Mutating a minibinder against a Haliscomenobacter VapC toxin

The target is a VapC family toxin from a type II toxin-antitoxin system of Haliscomenobacter sp., possibly one domain of the full protein. The site combines hydrophobic side chains from helices, strands and loops with several acidic residues.

Target sequence: MSGRRLLLDSNIIIYVAKKQLDPGGFIQPEDELFISDISYMETLGYPFSDENEKRETTAILDVLFRFSIEESIVQKVVEIKQQRRIKLPDAIIAATAIVRNCAIVTRNVSDFQNFAGLVVINPM

Starting binder, 65 residues: MDDELEEAEKKVERAKRLYERFASDPGSGPPDSKWFIEFLRILLRTAVRSLEEVERRQRRRRRRQ

Predicted complex (target, then binder):
């Protein structure tokens, strides 16, 4: 039985850390979990008011496999921005998902609609 | 120097230690510890598969030389 490759948006990780989203509700045991450089930076930059939530989030980020913005992703970003109006952070996330064959897990489905072959999941 | 392989190996070790910490003392974890432990197990599995991919990529590079 093959699993999905899931690229997690920053908000998803933050909600799991805050206990506002149960990962068992959208992740299956055979799935693989990843994060982009952009979502990593957004998550670490989140202004947590609770130090326990910050520590748990940091621990999760330390063990999440992170896709760096490599040349293939850079070139895909350029292609995307030439074809459509999209903010650079979202273009990088979409490019990462396309190049690395991931579905995007996010609350902001509209930001990633209309990419051929790109699966977008809203777990909330 | 093989920084990609070393980083992948370190990630597996960190994921393993994190998983084992919560699996050995589930009562000390966050609420819904059952789901959080499973989440950590999936992270560990992802790290292991990613290490295997890095190793395969490096074998292909050496064969091309």
């Amino acid at each position: 039985m093959s699993g999905r490759r899931l690229l997690l948006d920053s908000n998803i990780i933050i909600y799991v850390a805050k206990k506002q989203l149960d990962p068992g509700g959208f992740i299956q045991p055979e799935d693989e979990l990843f994060i982009s450089d952009i979502s990593y930076m957004e998550t670490l930059g989140y202004p947590f008011s609770d130090e326990n939530e910050k520590r748990e989030t940091t621990a999760i980020l330390d063990v999440l496999f992170r896709f760096s913005i490599e040349e293939s992703i850079v070139q895909k970003v350029v292609e995307i921005k030439q074809q459509r109006r999209i903010k650079l952070p979202d273009a990088i996330i979409a490019a990462t998902a396309i190049v690395r064959n991931c579905a995007i897990v996010t609350r902001n489905v509209s930001d990633f609609q209309n990419f051929a072959g790109l699966v977008v999941i809203n777990p909330m | 120097m093989d920084d990609e392989l070393e980083e992948a190996e370190k990630k597996v070790e960190r994921a393993k230690r994190l998983y084992e910490r919560f699996a050995s003392d589930p009562g000390s974890g966050p609420p819904d510890s059952k789901w959080f432990i499973e989440f950590l197990r999936i992270l560990l599995r992802t790290a292991v598969r990613s290490l295997e991919e890095v190793e395969r990529r490096q074998r292909r590079r050496r064969r091309r030389q």

All structures and binding effects here came from modelling, and none was measured experimentally. Each mutant was compared with the template, meaning the best design up to that point. Target residues are labelled as such, and all others belong to the binder.

The first mutant, E38D/F39L/L43R, was a poorer predicted binder and could not be placed reliably. In the second helix, E38 had only grazed target P29, but F39 had rested against target P23, I27, L33 and I60, and L43 against target L33, V63 and L64. Shrinking one hydrophobe and charging another probably undermined this nonpolar patch.

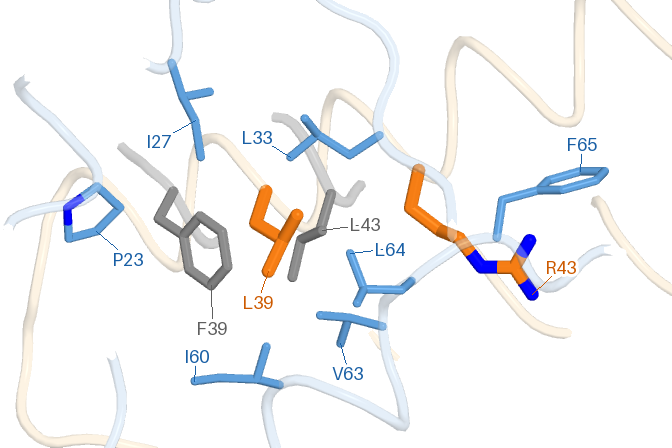
F39L and L43R near target I27, L33 and V63, with old side chains gray, new ones orange and target residues blue. Each close-up shows one of several predicted models, with close polar atoms joined by dashes; a bond that most other predictions lack is treated as absent in the text.

A15M/F39I/S50K was also predicted to be deleterious, with no dependable binding mode. A15, in the first helix, had touched target V63, and S50, in the second, target F65. Crowding at either spot or loss of the F39 ring could have been responsible.

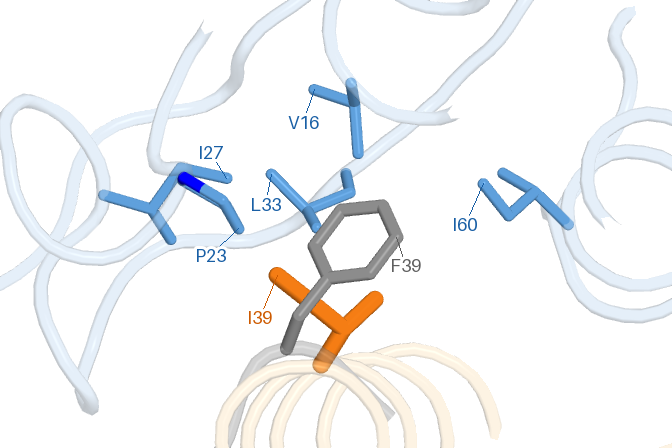
F39I among target V16, P23, I27, L33 and I60.

F36M was predicted to be neutral and was not kept. The phenylalanine had leaned on target I60, while methionine brushed target V16, K19, E56 and I60. A flexible hydrophobe apparently sufficed here.

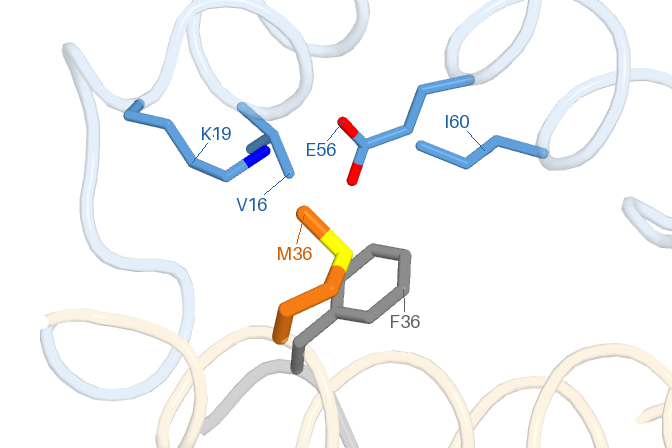
F36M beside target V16, K19, E56 and I60.

F39E lowered predicted affinity and left the pose uncertain. It replaced the ring nestled among target P23, I27, L33 and I60 with a carboxylate, which would probably pay heavily for giving up water in such nonpolar surroundings.

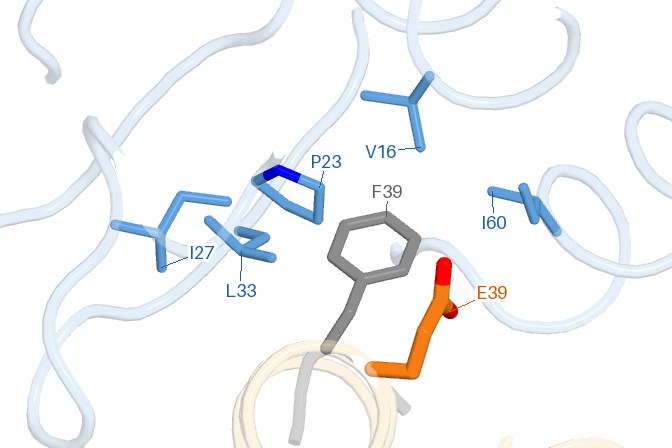
F39E laid onto the earlier design's pose, with target P23, I27, L33 and I60.

A47Q was predicted to be beneficial and became the template. The alanine, in the second helix, had made no lasting contact, whereas glutamine hydrogen bonded to the backbone of target V63 and lay against target F65. These gains seemingly outweighed the loss of K11's contacts with target V63 and L64, and of L43's with target L64.

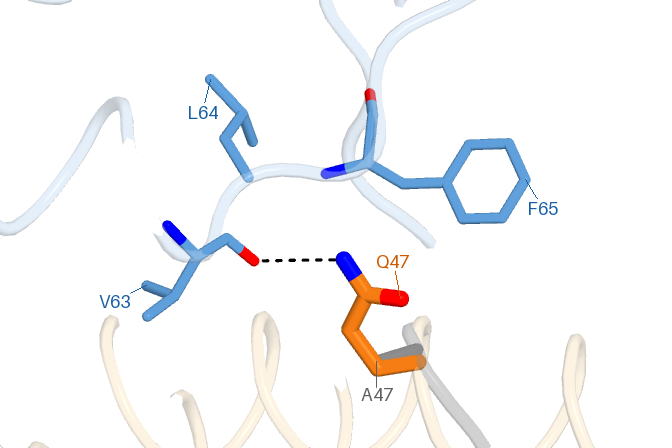
A47Q next to target V63, L64 and F65.

Q47K was strongly disfavored by the calculation, which found no convincing complex. Lysine can donate hydrogen bonds too, but its charged tip was probably a poor substitute for a neutral amide between the target V63 backbone and the target F65 ring.

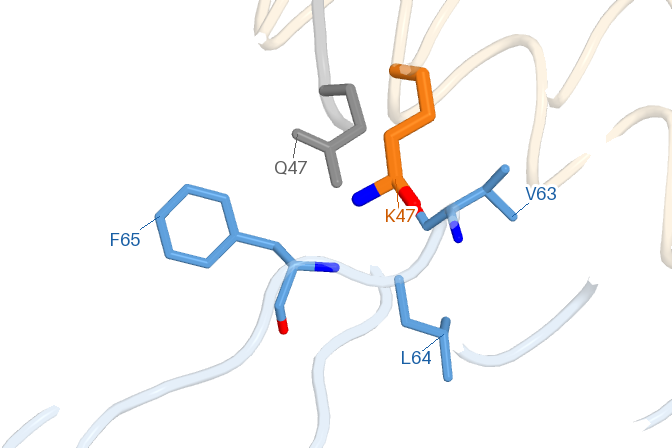
Q47K with target V63, L64 and F65.

E38L/T46W/R49N was a much poorer predicted binder, without a trustworthy pose. T46 had sat against target E32 and F34 and hydrogen bonded to the target L33 backbone, while R49 had formed a salt bridge with target E32. Tryptophan may have been too large and asparagine lacked the charge, but their effects could not be separated from each other or from E38L.

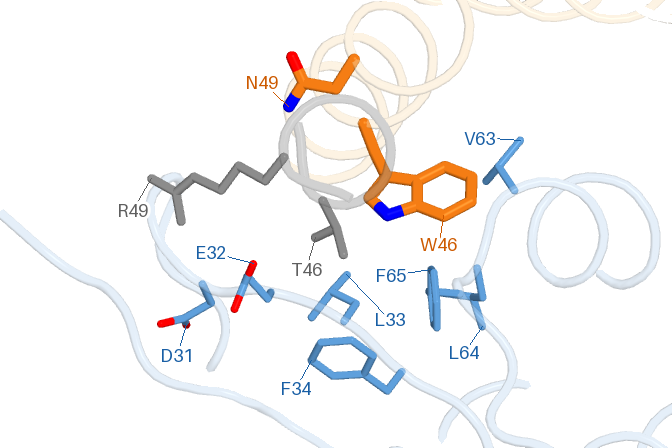
T46W and R49N near target E32, L33 and F34.

R14Y was expected to reduce affinity sharply, and the binder no longer docked consistently. R14 had reached from the first helix to form a salt bridge with target D62. Tyrosine cannot pair charges with aspartate, which likely explains the loss.

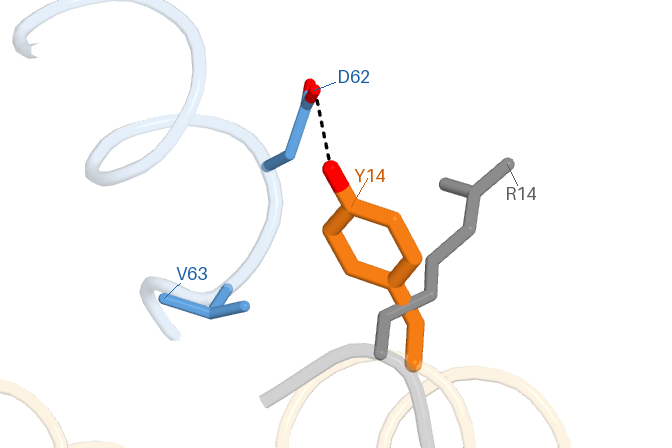
R14Y beside target D62 and V63.

L18Y left predicted affinity about the same and was set aside. Tyrosine kept the leucine's contacts with target A59 and V63 and added target I60. This first-helix position seemed to have room for a ring without profiting from it.

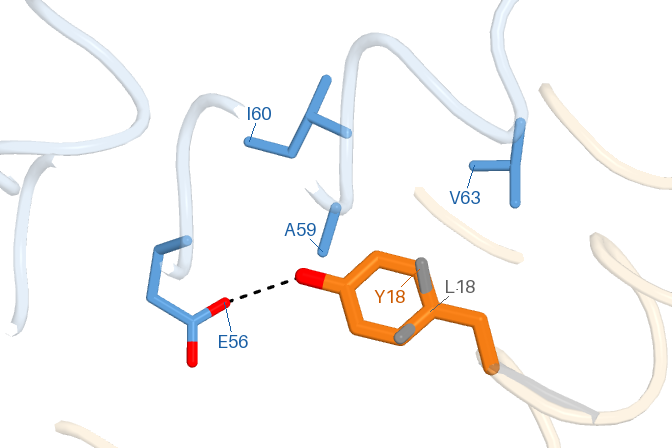
L18Y facing target A59, I60 and V63.

Q47V was predicted to be highly deleterious, leaving the complex ill defined. Valine cannot make glutamine's hydrogen bond to the target V63 backbone, and its short, branched shape may also have suited the helix and target F65 poorly.

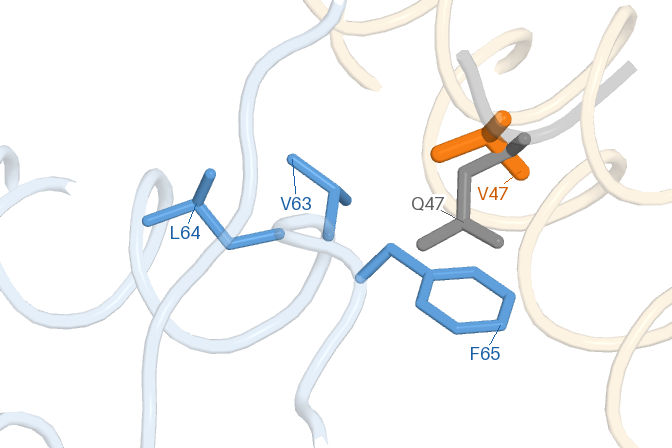
Q47V near target V63, L64 and F65.

With A15D/R45Y/R49A, predicted affinity was far lower and no reliable pose emerged. R45 had hydrogen bonded to the backbone of target P29, E30 and D31, and R49 had paired with target E32. Stripping both arginines from this acidic stretch was plausibly costly, as was putting aspartate against target V63.

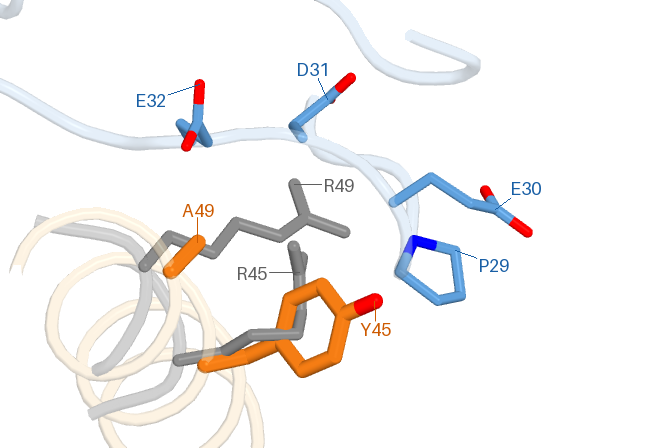
R45Y and R49A laid onto the earlier design's pose, with target P29, E30, D31 and E32.

R14K/L43M/Q47F was heavily disfavored by the calculation, again with uncertain placement. The mutations altered the salt-bridge partner of target D62, a hydrophobe touching target L33, and the amide bonded to the target V63 backbone. Losing that amide fitted the earlier results at position 47, though the other mutations may have contributed.

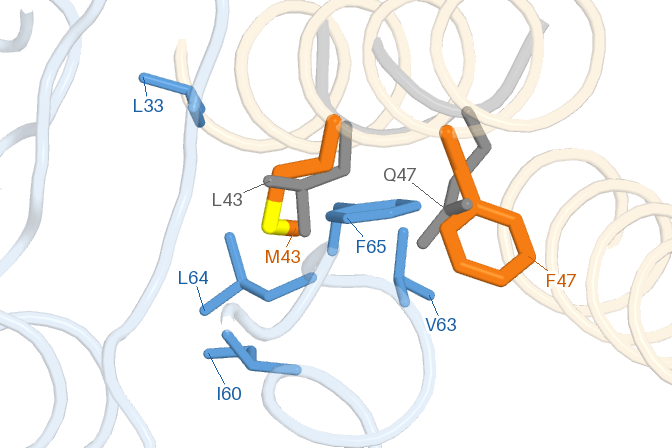
L43M and Q47F near target L33, V63 and F65.

W35S was a much better predicted binder and became the template, joining A47Q. Tryptophan, early in the second helix, had lain over target D22 and G24, whereas serine hydrogen bonded to target D22. P30 lost touch with target K19, but E38 gained target I27, F39 gained target L8, and I42 gained target D31. Removing the bulky ring probably let the helix settle more closely.

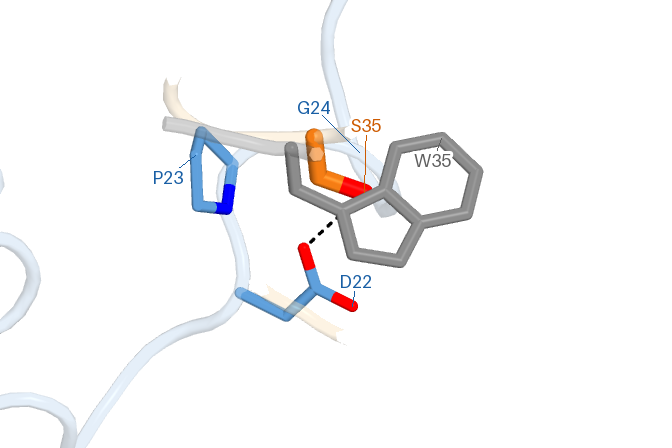
W35S beside target D22, P23 and G24.

F36Y was neutral in the calculation and was not adopted. Tyrosine preserved the contacts with target V16 and I60 and added a hydrogen bond to target E56, but F39 lost target L8. The gain and loss may have cancelled.

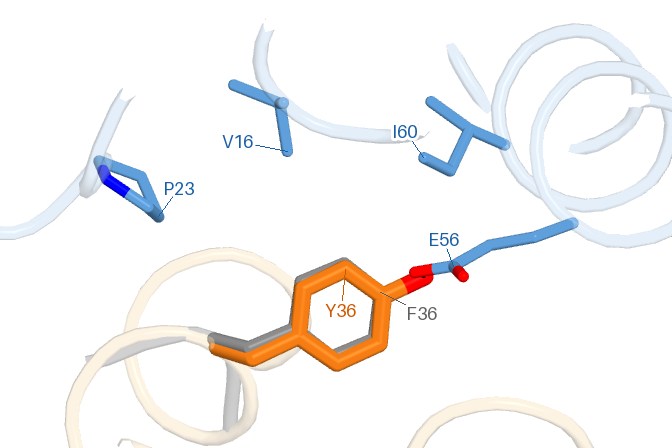
F36Y with target V16, E56 and I60.

D32S made little difference to predicted affinity, so the template stood. The aspartate, at the start of the second helix, had only skimmed target D22, and serine made no persistent contact. The position appeared peripheral.

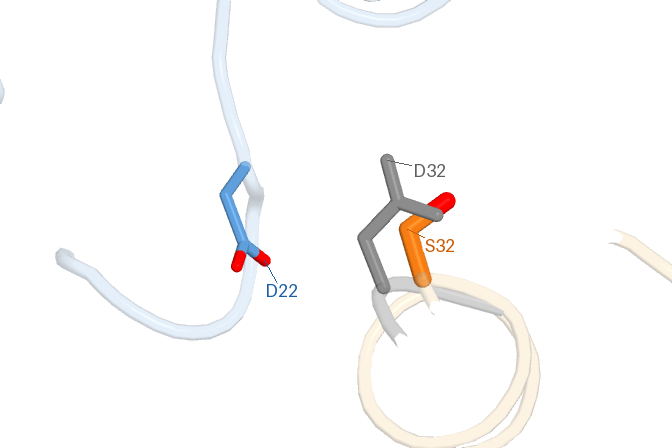
D32S near target D22.

S35L was expected to reduce affinity greatly. Leucine traded the hydrogen bond to target D22 for contact with target D22 and G24, much like the original tryptophan, and the contacts that E38, F39 and I42 had gained with serine vanished. This supported the idea that bulk here held the helix away.

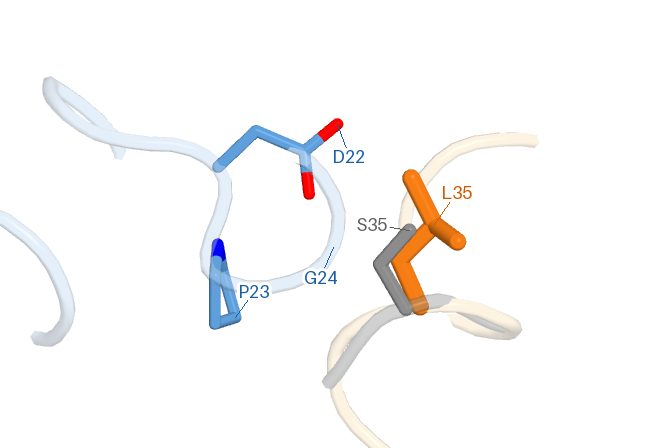
S35L against target D22, P23 and G24.

R45K was predicted to be neutral and was not carried forward. Lysine retained the salt bridge with target E30 and hydrogen bonded to the backbone of target P29 instead of target E30 and D31. Positive charge seemed to matter more than the exact bonding pattern.

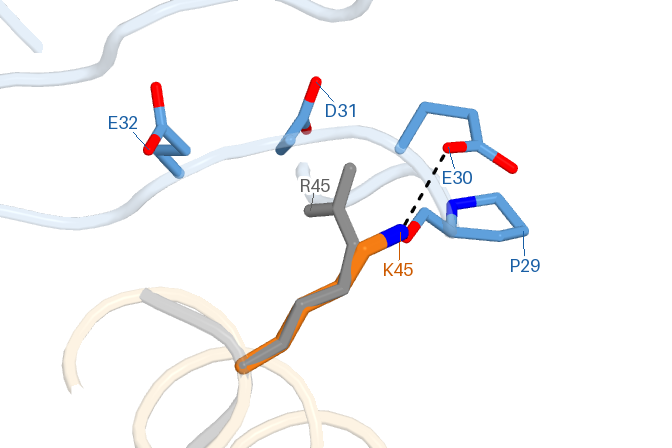
R45K along target P29, E30, D31 and E32.

I42Y gave a far poorer predicted binder whose position was unresolved. Isoleucine had fitted against target I27, D31 and L33, a space that was probably too tight for a long aromatic side chain.

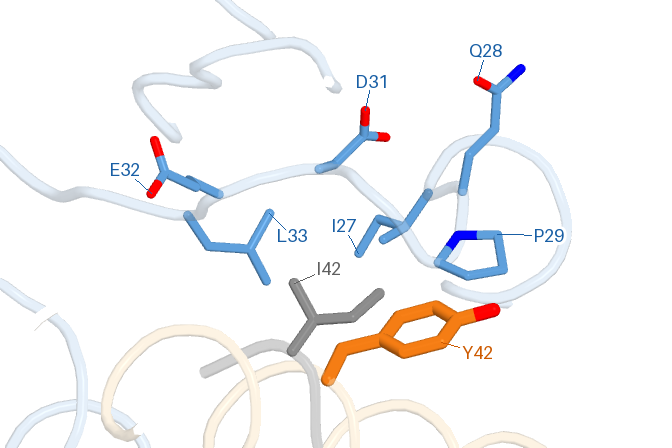
I42Y among target I27, D31 and L33.

L43I/S50N/R57E was favored by the calculation and became the template. I43 kept the leucine's contacts with target L33 and L64 and added target V63. N50 touched target F65 as serine had, and position 57 stayed off the interface. Better packing at 43 was plausible, but no mutation was tested alone.

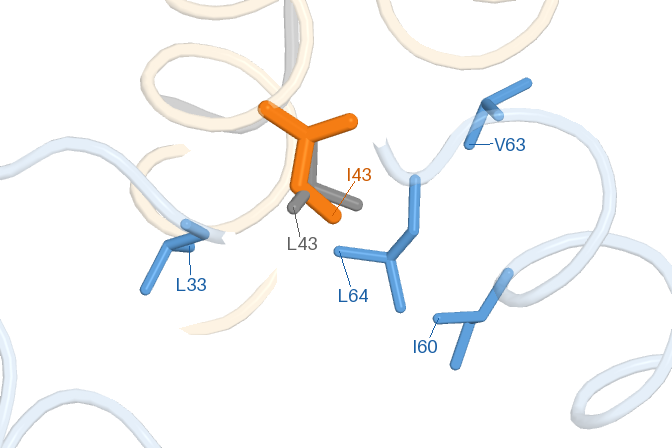
L43I with target L33, V63 and L64.

The best design overall carried W35S, L43I, A47Q, S50N and R57E. It was a far better predicted binder than the start, with a confidently modelled interface.

Final binder: MDDELEEAEKKVERAKRLYERFASDPGSGPPDSKSFIEFLRIILRTQVRNLEEVEREQRRRRRRQ

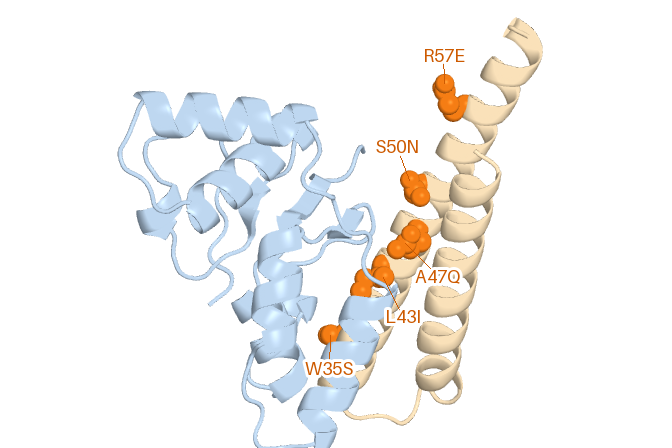
The final complex, with the target pale blue, the binder pale orange and side chains that differ from the start as orange spheres.

For this target, the predictions favored a hydrophobic center on the second helix, with phenylalanine at 39 and aliphatic residues at 42 and 43 covering target I27, L33 and V63. Around it they favored a small hydrogen-bonding serine at 35 for target D22, glutamine at 47 for the target V63 and L64 backbone, and arginine at 14 for target D62. Arginine or lysine at 45 suited target E30. T46 and R49 held the strand around target E32 and L33, though they were only mutated in combinations. Positions 18, 32 and 36 tolerated the replacements tried. The changes to avoid, by these predictions, were bulky hydrophobes at 35, an acid at 39, tyrosine at 14 or 42, and lysine or valine at 47.